The starting design was a 124-residue nanobody set against a bacterial MEKHLA domain-containing protein. Nothing was tested at the bench: all structures and effects on binding were computed.

Target sequence: MTNNIQLPWQQETVIRHSLRLLRSFEYWTGRSLLYVNGSAQEIAQALFAAPFVLVSHGTEPDPIFNYGNRKALELWELSWQDFTKMPSRKTAEEVVQEERNRLLAETTSKGFSNFSGIRISSTGKRFYIKDGVVWNLLDENDQYCGQAAVYSNYEFML

Starting nanobody: EVQLVESGGGVVQPGGSLRLSCAASGFLLQISNNYWYRQAAGIERELIASIGFNGRIDYVDSVKGRFTISRDNSENTMYLQMNSLRAEDTGLYYCAAHNPLRDFGSPAEVFDYWGQGTLVTVSS

Predicted complex (target, then binder):
């Protein structure tokens, strides 16, 4: 006898969002982020457990994270609840203006871009991301609803 | 290069119709907020219709029920269908786009793009 605590991939809103993450990635890049078959919930579970860091945020002027998979929560050292209340700006160091301009230009013209850069965990640990991908999210009506980033290659910095 | 190019303006009698187009190049209208403005002689530019990146459409009261904004993502083009035109609708019509996109992990940057305008004249 246990009280059932609903995991992220069991929530309808998270399941729907997981499908948006996958569909939007393929829409812009022409490649699959994760090959998986099954029900929507099984797909959401596979994405949450995937061996890469995956995060996304919404469309607020100061965007708040609305998704982090298991690797993201481990890397940021936060629960789902705390992660999905955190402004995404708090996790980044200032970047050189030229690189920021490049990223903005690419995402506005192509819908995605490759990036590298420094992020900061909730405990102040700095890590450098190599070969990340950022893309614009589209809902079921092909309307912009946020941005996502994925990466698997990073190094902690001393 | 980023461009917005309006077309479809012209001379029309009161009660008539025109369809304006705003073709974008160098960026995606689908992921920005898009606007139609108009400017009559001696008057400040007035926002008249908008379609957001989320599909929300808004109109000022003076054009509600007569004008319809739409966007065709495959053509990267926004439209303004103008029906039941009146003399006070005469003016230079501009399209504009405001970028709501964020550099992930950074504060939002806003940029604006404007077209050159297309003239609409409603006269008997």
């Amino acid at each position: 006898m246990t009280n059932n605590i609903q995991l992220p991939w069991q929530q309808e809103t998270v399941i729907r969002h997981s499908l948006r993450l996958l569909r939007s990635f393929e829409y812009w890049t022409g490649r699959s982020l994760l090959y998986v078959n099954g029900s929507a919930q099984e797909i959401a579970q596979a994405l949450f457990a995937a061996p890469f860091v995956l995060v996304s945020h919404g469309t607020e002027p100061d965007p708040i994270f609305n998704y982090g998979n298991r690797k993201a929560l481990e890397l940021w050292e936060l629960s789902w609840q705390d992660f999905t209340k955190m402004p995404s700006r708090k996790t980044a160091e200032e970047v050189v203006q030229e690189e920021r301009n490049r990223l903005l230009a690419e995402t506005t013209s192509k819908g995605f871009s490759n990036f590298s850069g420094i992020r900061i965990s909730s405990t102040g640990k700095r890590f450098y991301i190599k070969d990340g991908v950022v893309w614009n999210l589209l809902d079921e009506n092909d309307q912009y609803c946020g941005q996502a980033a994925v990466y698997s290659n990073y190094e902690f910095m001393l | 290069e980023v461009q917005l190019v309006e077309s479809g303006g012209g001379v029309v009698q009161p009660g008539g119709s025109l369809r304006l187009s705003c073709a974008a190049s160098g960026f995606l209208l689908q992921i920005s907020n898009n606007y139609w403005y108009r400017q009559a002689a001696g008057i400040e530019r007035e926002l008249i219709a908008s379609i957001g990146f989320n599909g929300r459409i808004d109109y000022v009261d003076s054009v509600k029920g007569r004008f319809t904004i739409s966007r065709d993502n495959s053509e990267n083009t926004m439209y303004l269908q103008m029906n039941s035109l009146r003399a006070e609708d005469t003016g230079l019509y501009y399209c504009a786009a405001h970028n709501p996109l964020r550099d992930f992990g950074s504060p939002a940057e806003v940029f604006d793009y404007w077209g050159q305008g297309t003239l609409v004249t409603v006269s008997s």

Numbering is sequential along each chain, with no antibody scheme. In the binder, L28 (CDR1) lay against target W28, T108 and S109, F53 (CDR2) met target T59 and Y144, and F104 (CDR3) reached a hydrophobic patch including target V55, F65 and V134. Each trial modified the best design so far, called the template.

## Trial 1: F53→Y

F53→Y added a hydroxyl to the ring lying against target T59 and Y144. Following this change, the predicted complex was more stable, and the variant became the template. Y53 kept both contacts and hydrogen-bonded to T59, the likely source of the gain.

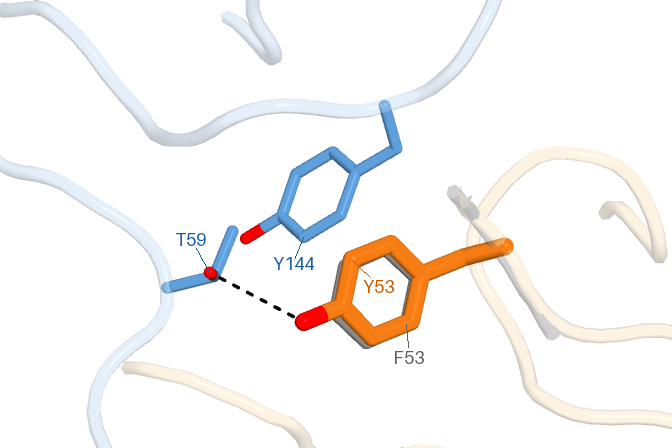
F53→Y beside target T59 and Y144, with the old side chain gray, the new one orange and target residues blue. Dashes in these pictures mark polar contacts in a single prediction; the description keeps to bonds found in a majority of the models.

## Trial 2: N54→A + R102→H

Binder N54 had grazed target Q143, and R102 had rested on target P63. Predicted binding strength for this variant seemed lower than for the template. No reliable pose emerged to explain why.

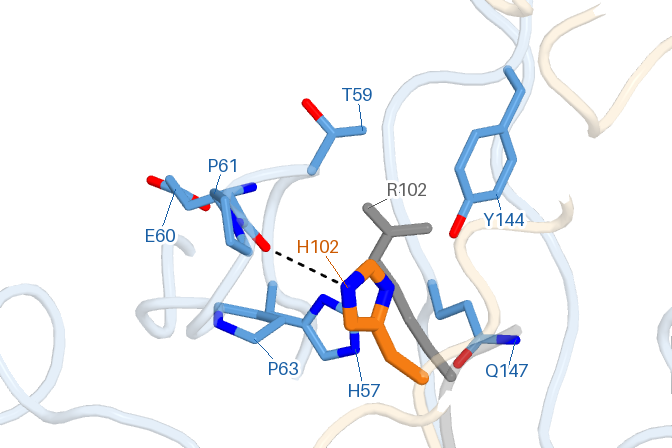
R102→H near target H57, T59, P63 and Q147.

## Trial 3: L28→D + R102→Y + S106→R

Binder L28 had touched target W28, T108 and S109, R102 had met P63, and S106 had skimmed target R89 and R100. When these changes were introduced, modelled binding was greatly weakened. The pose was uncertain. A charge beside W28 may have been costly, but no change was isolated.

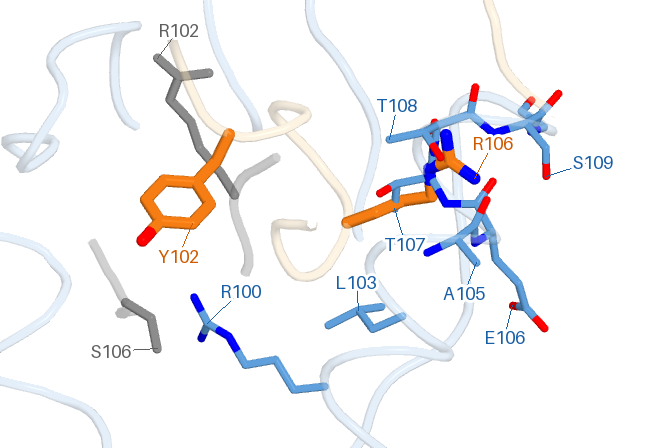
R102→Y + S106→R overlaid on the earlier pose, near target R100, L103 and T107.

## Trial 4: L28→H

L28→H alone replaced the leucine against target W28, T108 and S109. The variant was predicted to be a far weaker binder. It could not be placed reliably, but polar histidine, like aspartate, probably suited this spot less than a hydrophobic side chain.

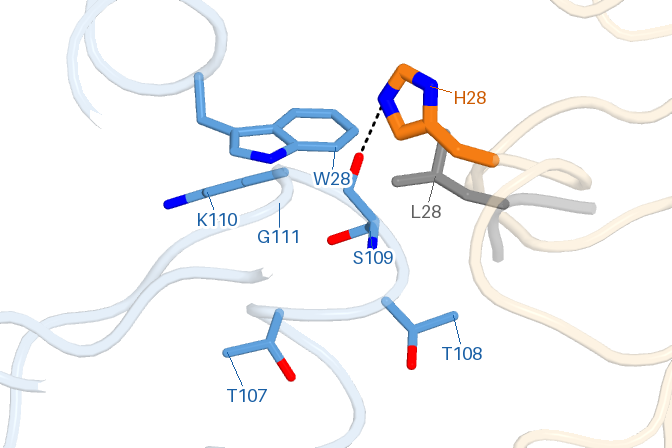
L28→H beside target W28, T108 and S109.

## Trial 5: N99→L + P107→V

In the template, N99 only brushed target T108, while P107 leaned on target R89. Following both changes, the modelled complex was more stable, and they were kept. L99 settled against T108, and the V107 backbone hydrogen-bonded to target R100. Added nonpolar contact or a backbone freed from proline could have helped.

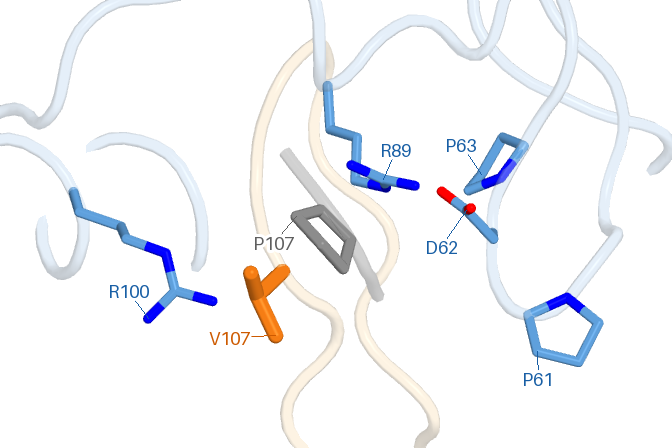
P107→V near target D62, R89 and R100.

## Trial 6: N54→D + P100→K

Binder N54 had grazed target Q143, and P100 had no lasting partner. Computed binding strength seemed higher, making this the template. D54 still only grazed Q143, and K100 brushed target P61 and Y144. Neighbouring L101 traded target L104 for T107 and Y144, so the benefit may have come from a loop adjustment.

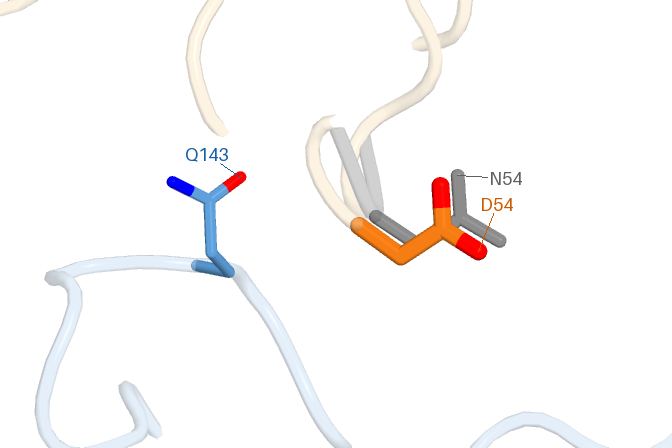
N54→D beside target Q143.

## Trial 7: N33→D + D54→N + R102→Y

Binder N33 had no regular contact, D54 sat near target Q143, and R102 touched target P63 and hydrogen-bonded to P61, R100 and Q147. With these changes introduced, predicted binding was weakened. Yet Y102 lay against target H57, T59, P63 and Y144 and bonded to the T59 and E60 backbone. The contacts did not explain the decline.

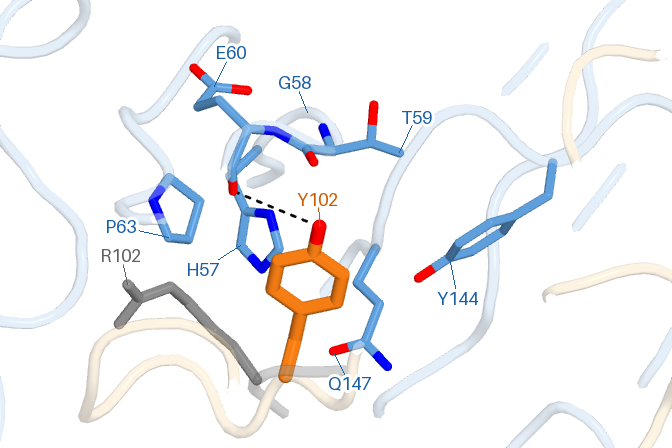
R102→Y among target H57, T59, E60, P63 and Y144.

## Trial 8: G26→L + L99→I + D103→G

Binder G26 had skimmed target S109, and L99 had rested on T108. D103 had lain along target L103, L104 and T107, with hydrogen bonds to L104, T107 and Q147. This variant was a much weaker binder in the model and had no dependable pose. Losing the aspartate's hydrogen bonds was one possible cause among several.

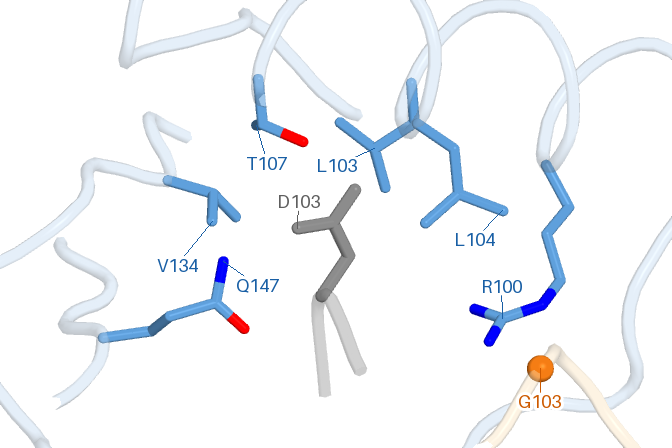
D103→G overlaid on the earlier pose, near target L104, T107 and Q147.

## Trial 9: S106→I

S106→I enlarged a residue in light contact with target R89 and A92. Afterwards, the predicted complex was far less stable. I106 reached target V95 and R100, but binder L101, R102 and D103 each lost a contact, suggesting that the bulk disturbed the loop.

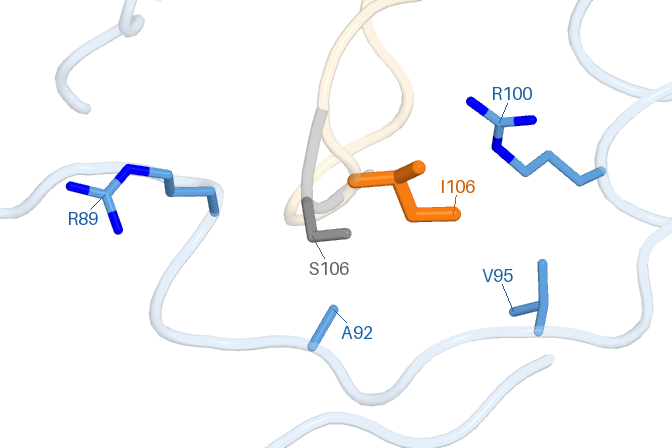
S106→I near target R89, A92, V95 and R100.

## Trial 10: Y53→R + E109→V

Binder Y53 had engaged target T59 and Y144, and E109 had touched target L104. Expected binding strength was lower than for the template. R53 kept Y144 but lost T59, while V109 met target R100 and L104. Giving up the ring and hydroxyl at T59 plausibly hurt, though removing the glutamate may also have mattered.

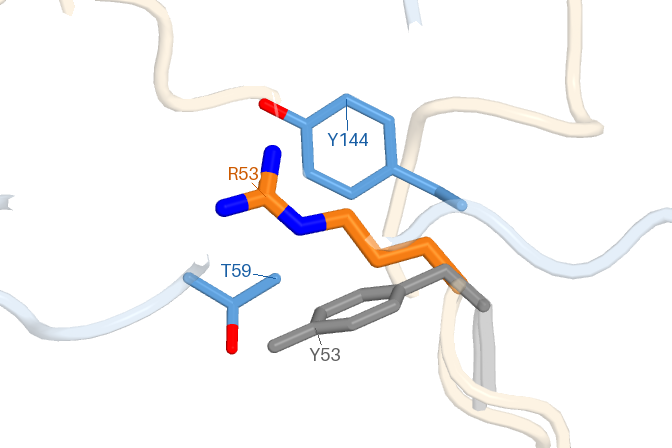
Y53→R beside target T59 and Y144.

## Trial 11: H98→K

H98→K altered a binder residue with no consistent target contact. When it was introduced, computed binding was sharply weakened. K98 found no partner either, while binder L101, R102 and D103 lost contacts. The histidine may have supported the shape of CDR3.

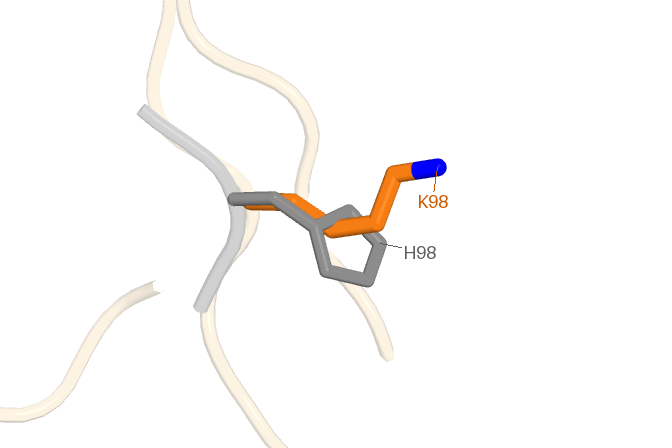
H98→K, with no target residue close enough to draw.

## Trial 12: Q30→R

Binder Q30 had rested on target L138 and hydrogen-bonded to the D142 backbone. The arginine variant was predicted to bind far more weakly. R30 kept both interactions and added a bond to target Y27, while binder I31 lost target N136. These contacts hardly explained so large a drop.

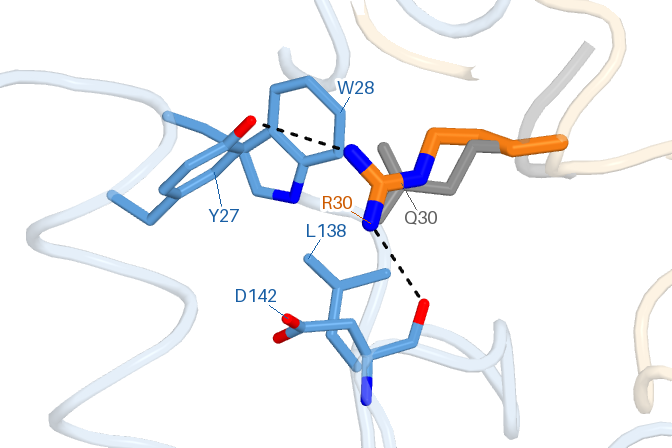
Q30→R near target Y27, L138 and D142.

## Trial 13: Q30→I

Q30→I put a nonpolar side chain at the same site, by target L138 and D142. Following it, the modelled complex was much less stable. I30 kept L138 but lost the D142 bond. Since arginine had retained that bond and also fared poorly, glutamine's size and neutral polarity probably mattered together.

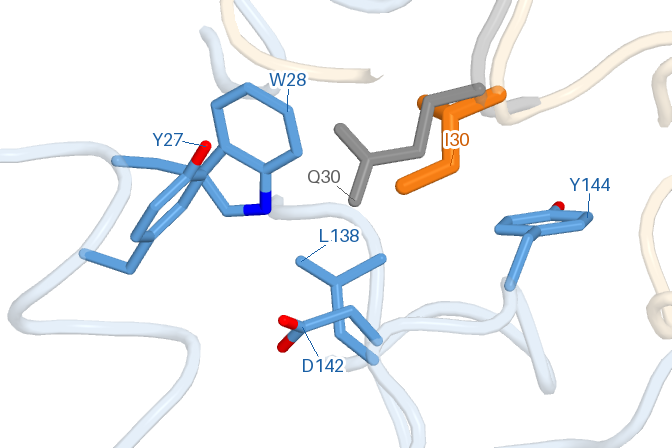
Q30→I near target W28, L138 and D142.

## Trial 14: F27→S + G105→S

Binder F27 had brushed target T108 and S109, and G105 had skimmed target R89, A92 and R100. Predicted binding strength seemed far below the template's, and no trustworthy pose emerged. Either the aromatic ring or the flexible glycine may have been needed for loop shape.

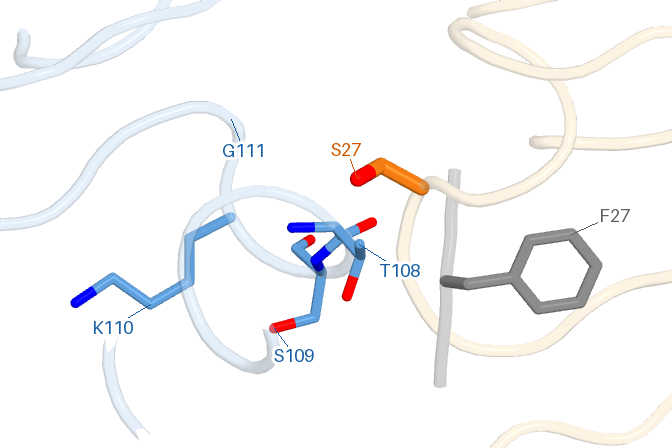
F27→S overlaid on the earlier pose, near target T108 and S109.

## Trial 15: D54→N + R102→Y + F111→K

Binder D54 and F111 had grazed target Q143 and T108 respectively, while R102 had engaged target P61, P63, R100 and Q147. When these changes entered the template, predicted binding improved, and all were kept.

Y102 lay against target H57, T59, P63 and Q147 and hydrogen-bonded to the T59 and E60 backbone. Binder K100 also bonded to T59, while K111 had no steady partner. Trial 7 shared two of these changes, so the difference presumably came from keeping N33, adding K111, or both.

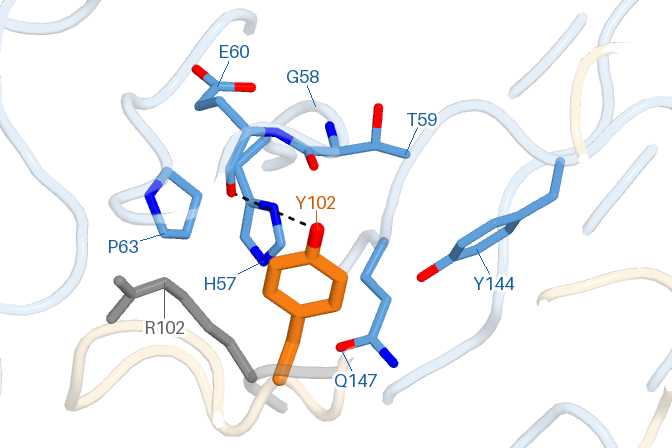
R102→Y among target H57, T59, E60, P63 and Q147.

## Trial 16: L28→T + D103→W

Binder L28 still touched target W28, T108 and S109, and D103 now formed a salt bridge with target R100. This variant was computed to be a far weaker binder. T28 hydrogen-bonded to the target backbone but lost leucine's packing, and W103 met target R100 and L103 without the salt bridge. Either loss could have been responsible.

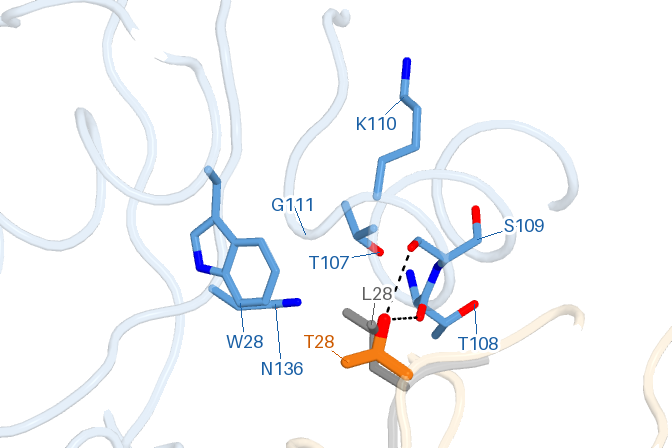
L28→T beside target W28, T108 and S109.

## Trial 17: L101→E + F104→L

Binder L101 had touched target L104, and F104 had covered target V55, H57, F65, V134 and Q147 through A149. Following these changes, the predicted complex was less stable. E101 met target L104 and T108, while the new leucine reached only target F115, V134 and A149. It probably filled the patch less well, though placing a charge beside target L104 may also have hurt.

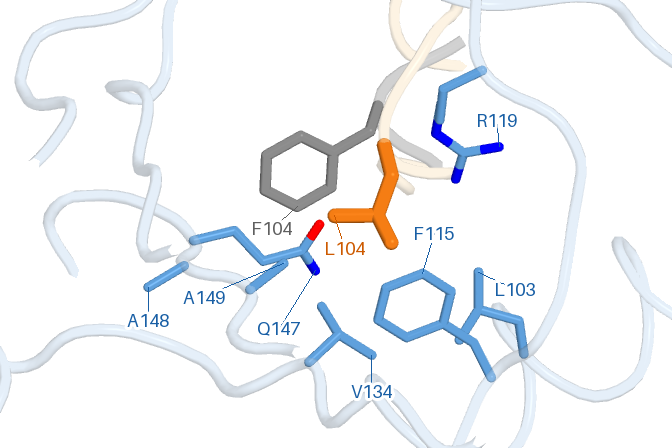
F104→L near target F115, V134 and A149.

## What the target wants

The best design came from trial 15 and was predicted to bind far better than the start, with a confidently modelled interface. It carried F53→Y + N99→L + P100→K + R102→Y + P107→V + F111→K.

Final sequence: EVQLVESGGGVVQPGGSLRLSCAASGFLLQISNNYWYRQAAGIERELIASIGYNGRIDYVDSVKGRFTISRDNSENTMYLQMNSLRAEDTGLYYCAAHLKLYDFGSVAEVKDYWGQGTLVTVSS

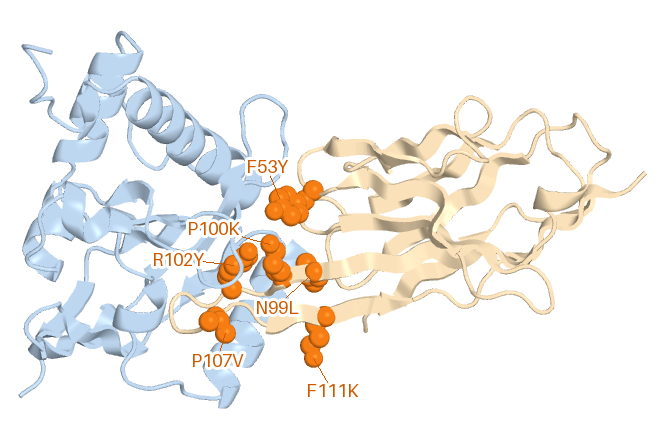
The final complex, with the target pale blue, the binder pale orange and side chains differing from the start as orange spheres.

The predictions favor a binder with hydrophobic L28 against target W28 and T108, neutral Q30 bonding to the D142 backbone, and Y53 offering both ring and hydroxyl to T59. In CDR3, they favor aromatic F104 on the hydrophobic patch, acidic D103 near target R100, L99 on T108, and Y102 along the target's T59–P63 loop, although these were only tested alongside other changes.

They argue against polar residues at binder position 28, arginine or isoleucine at 30, and bulk at 106. They also favor keeping H98, which seemed to matter without touching the target.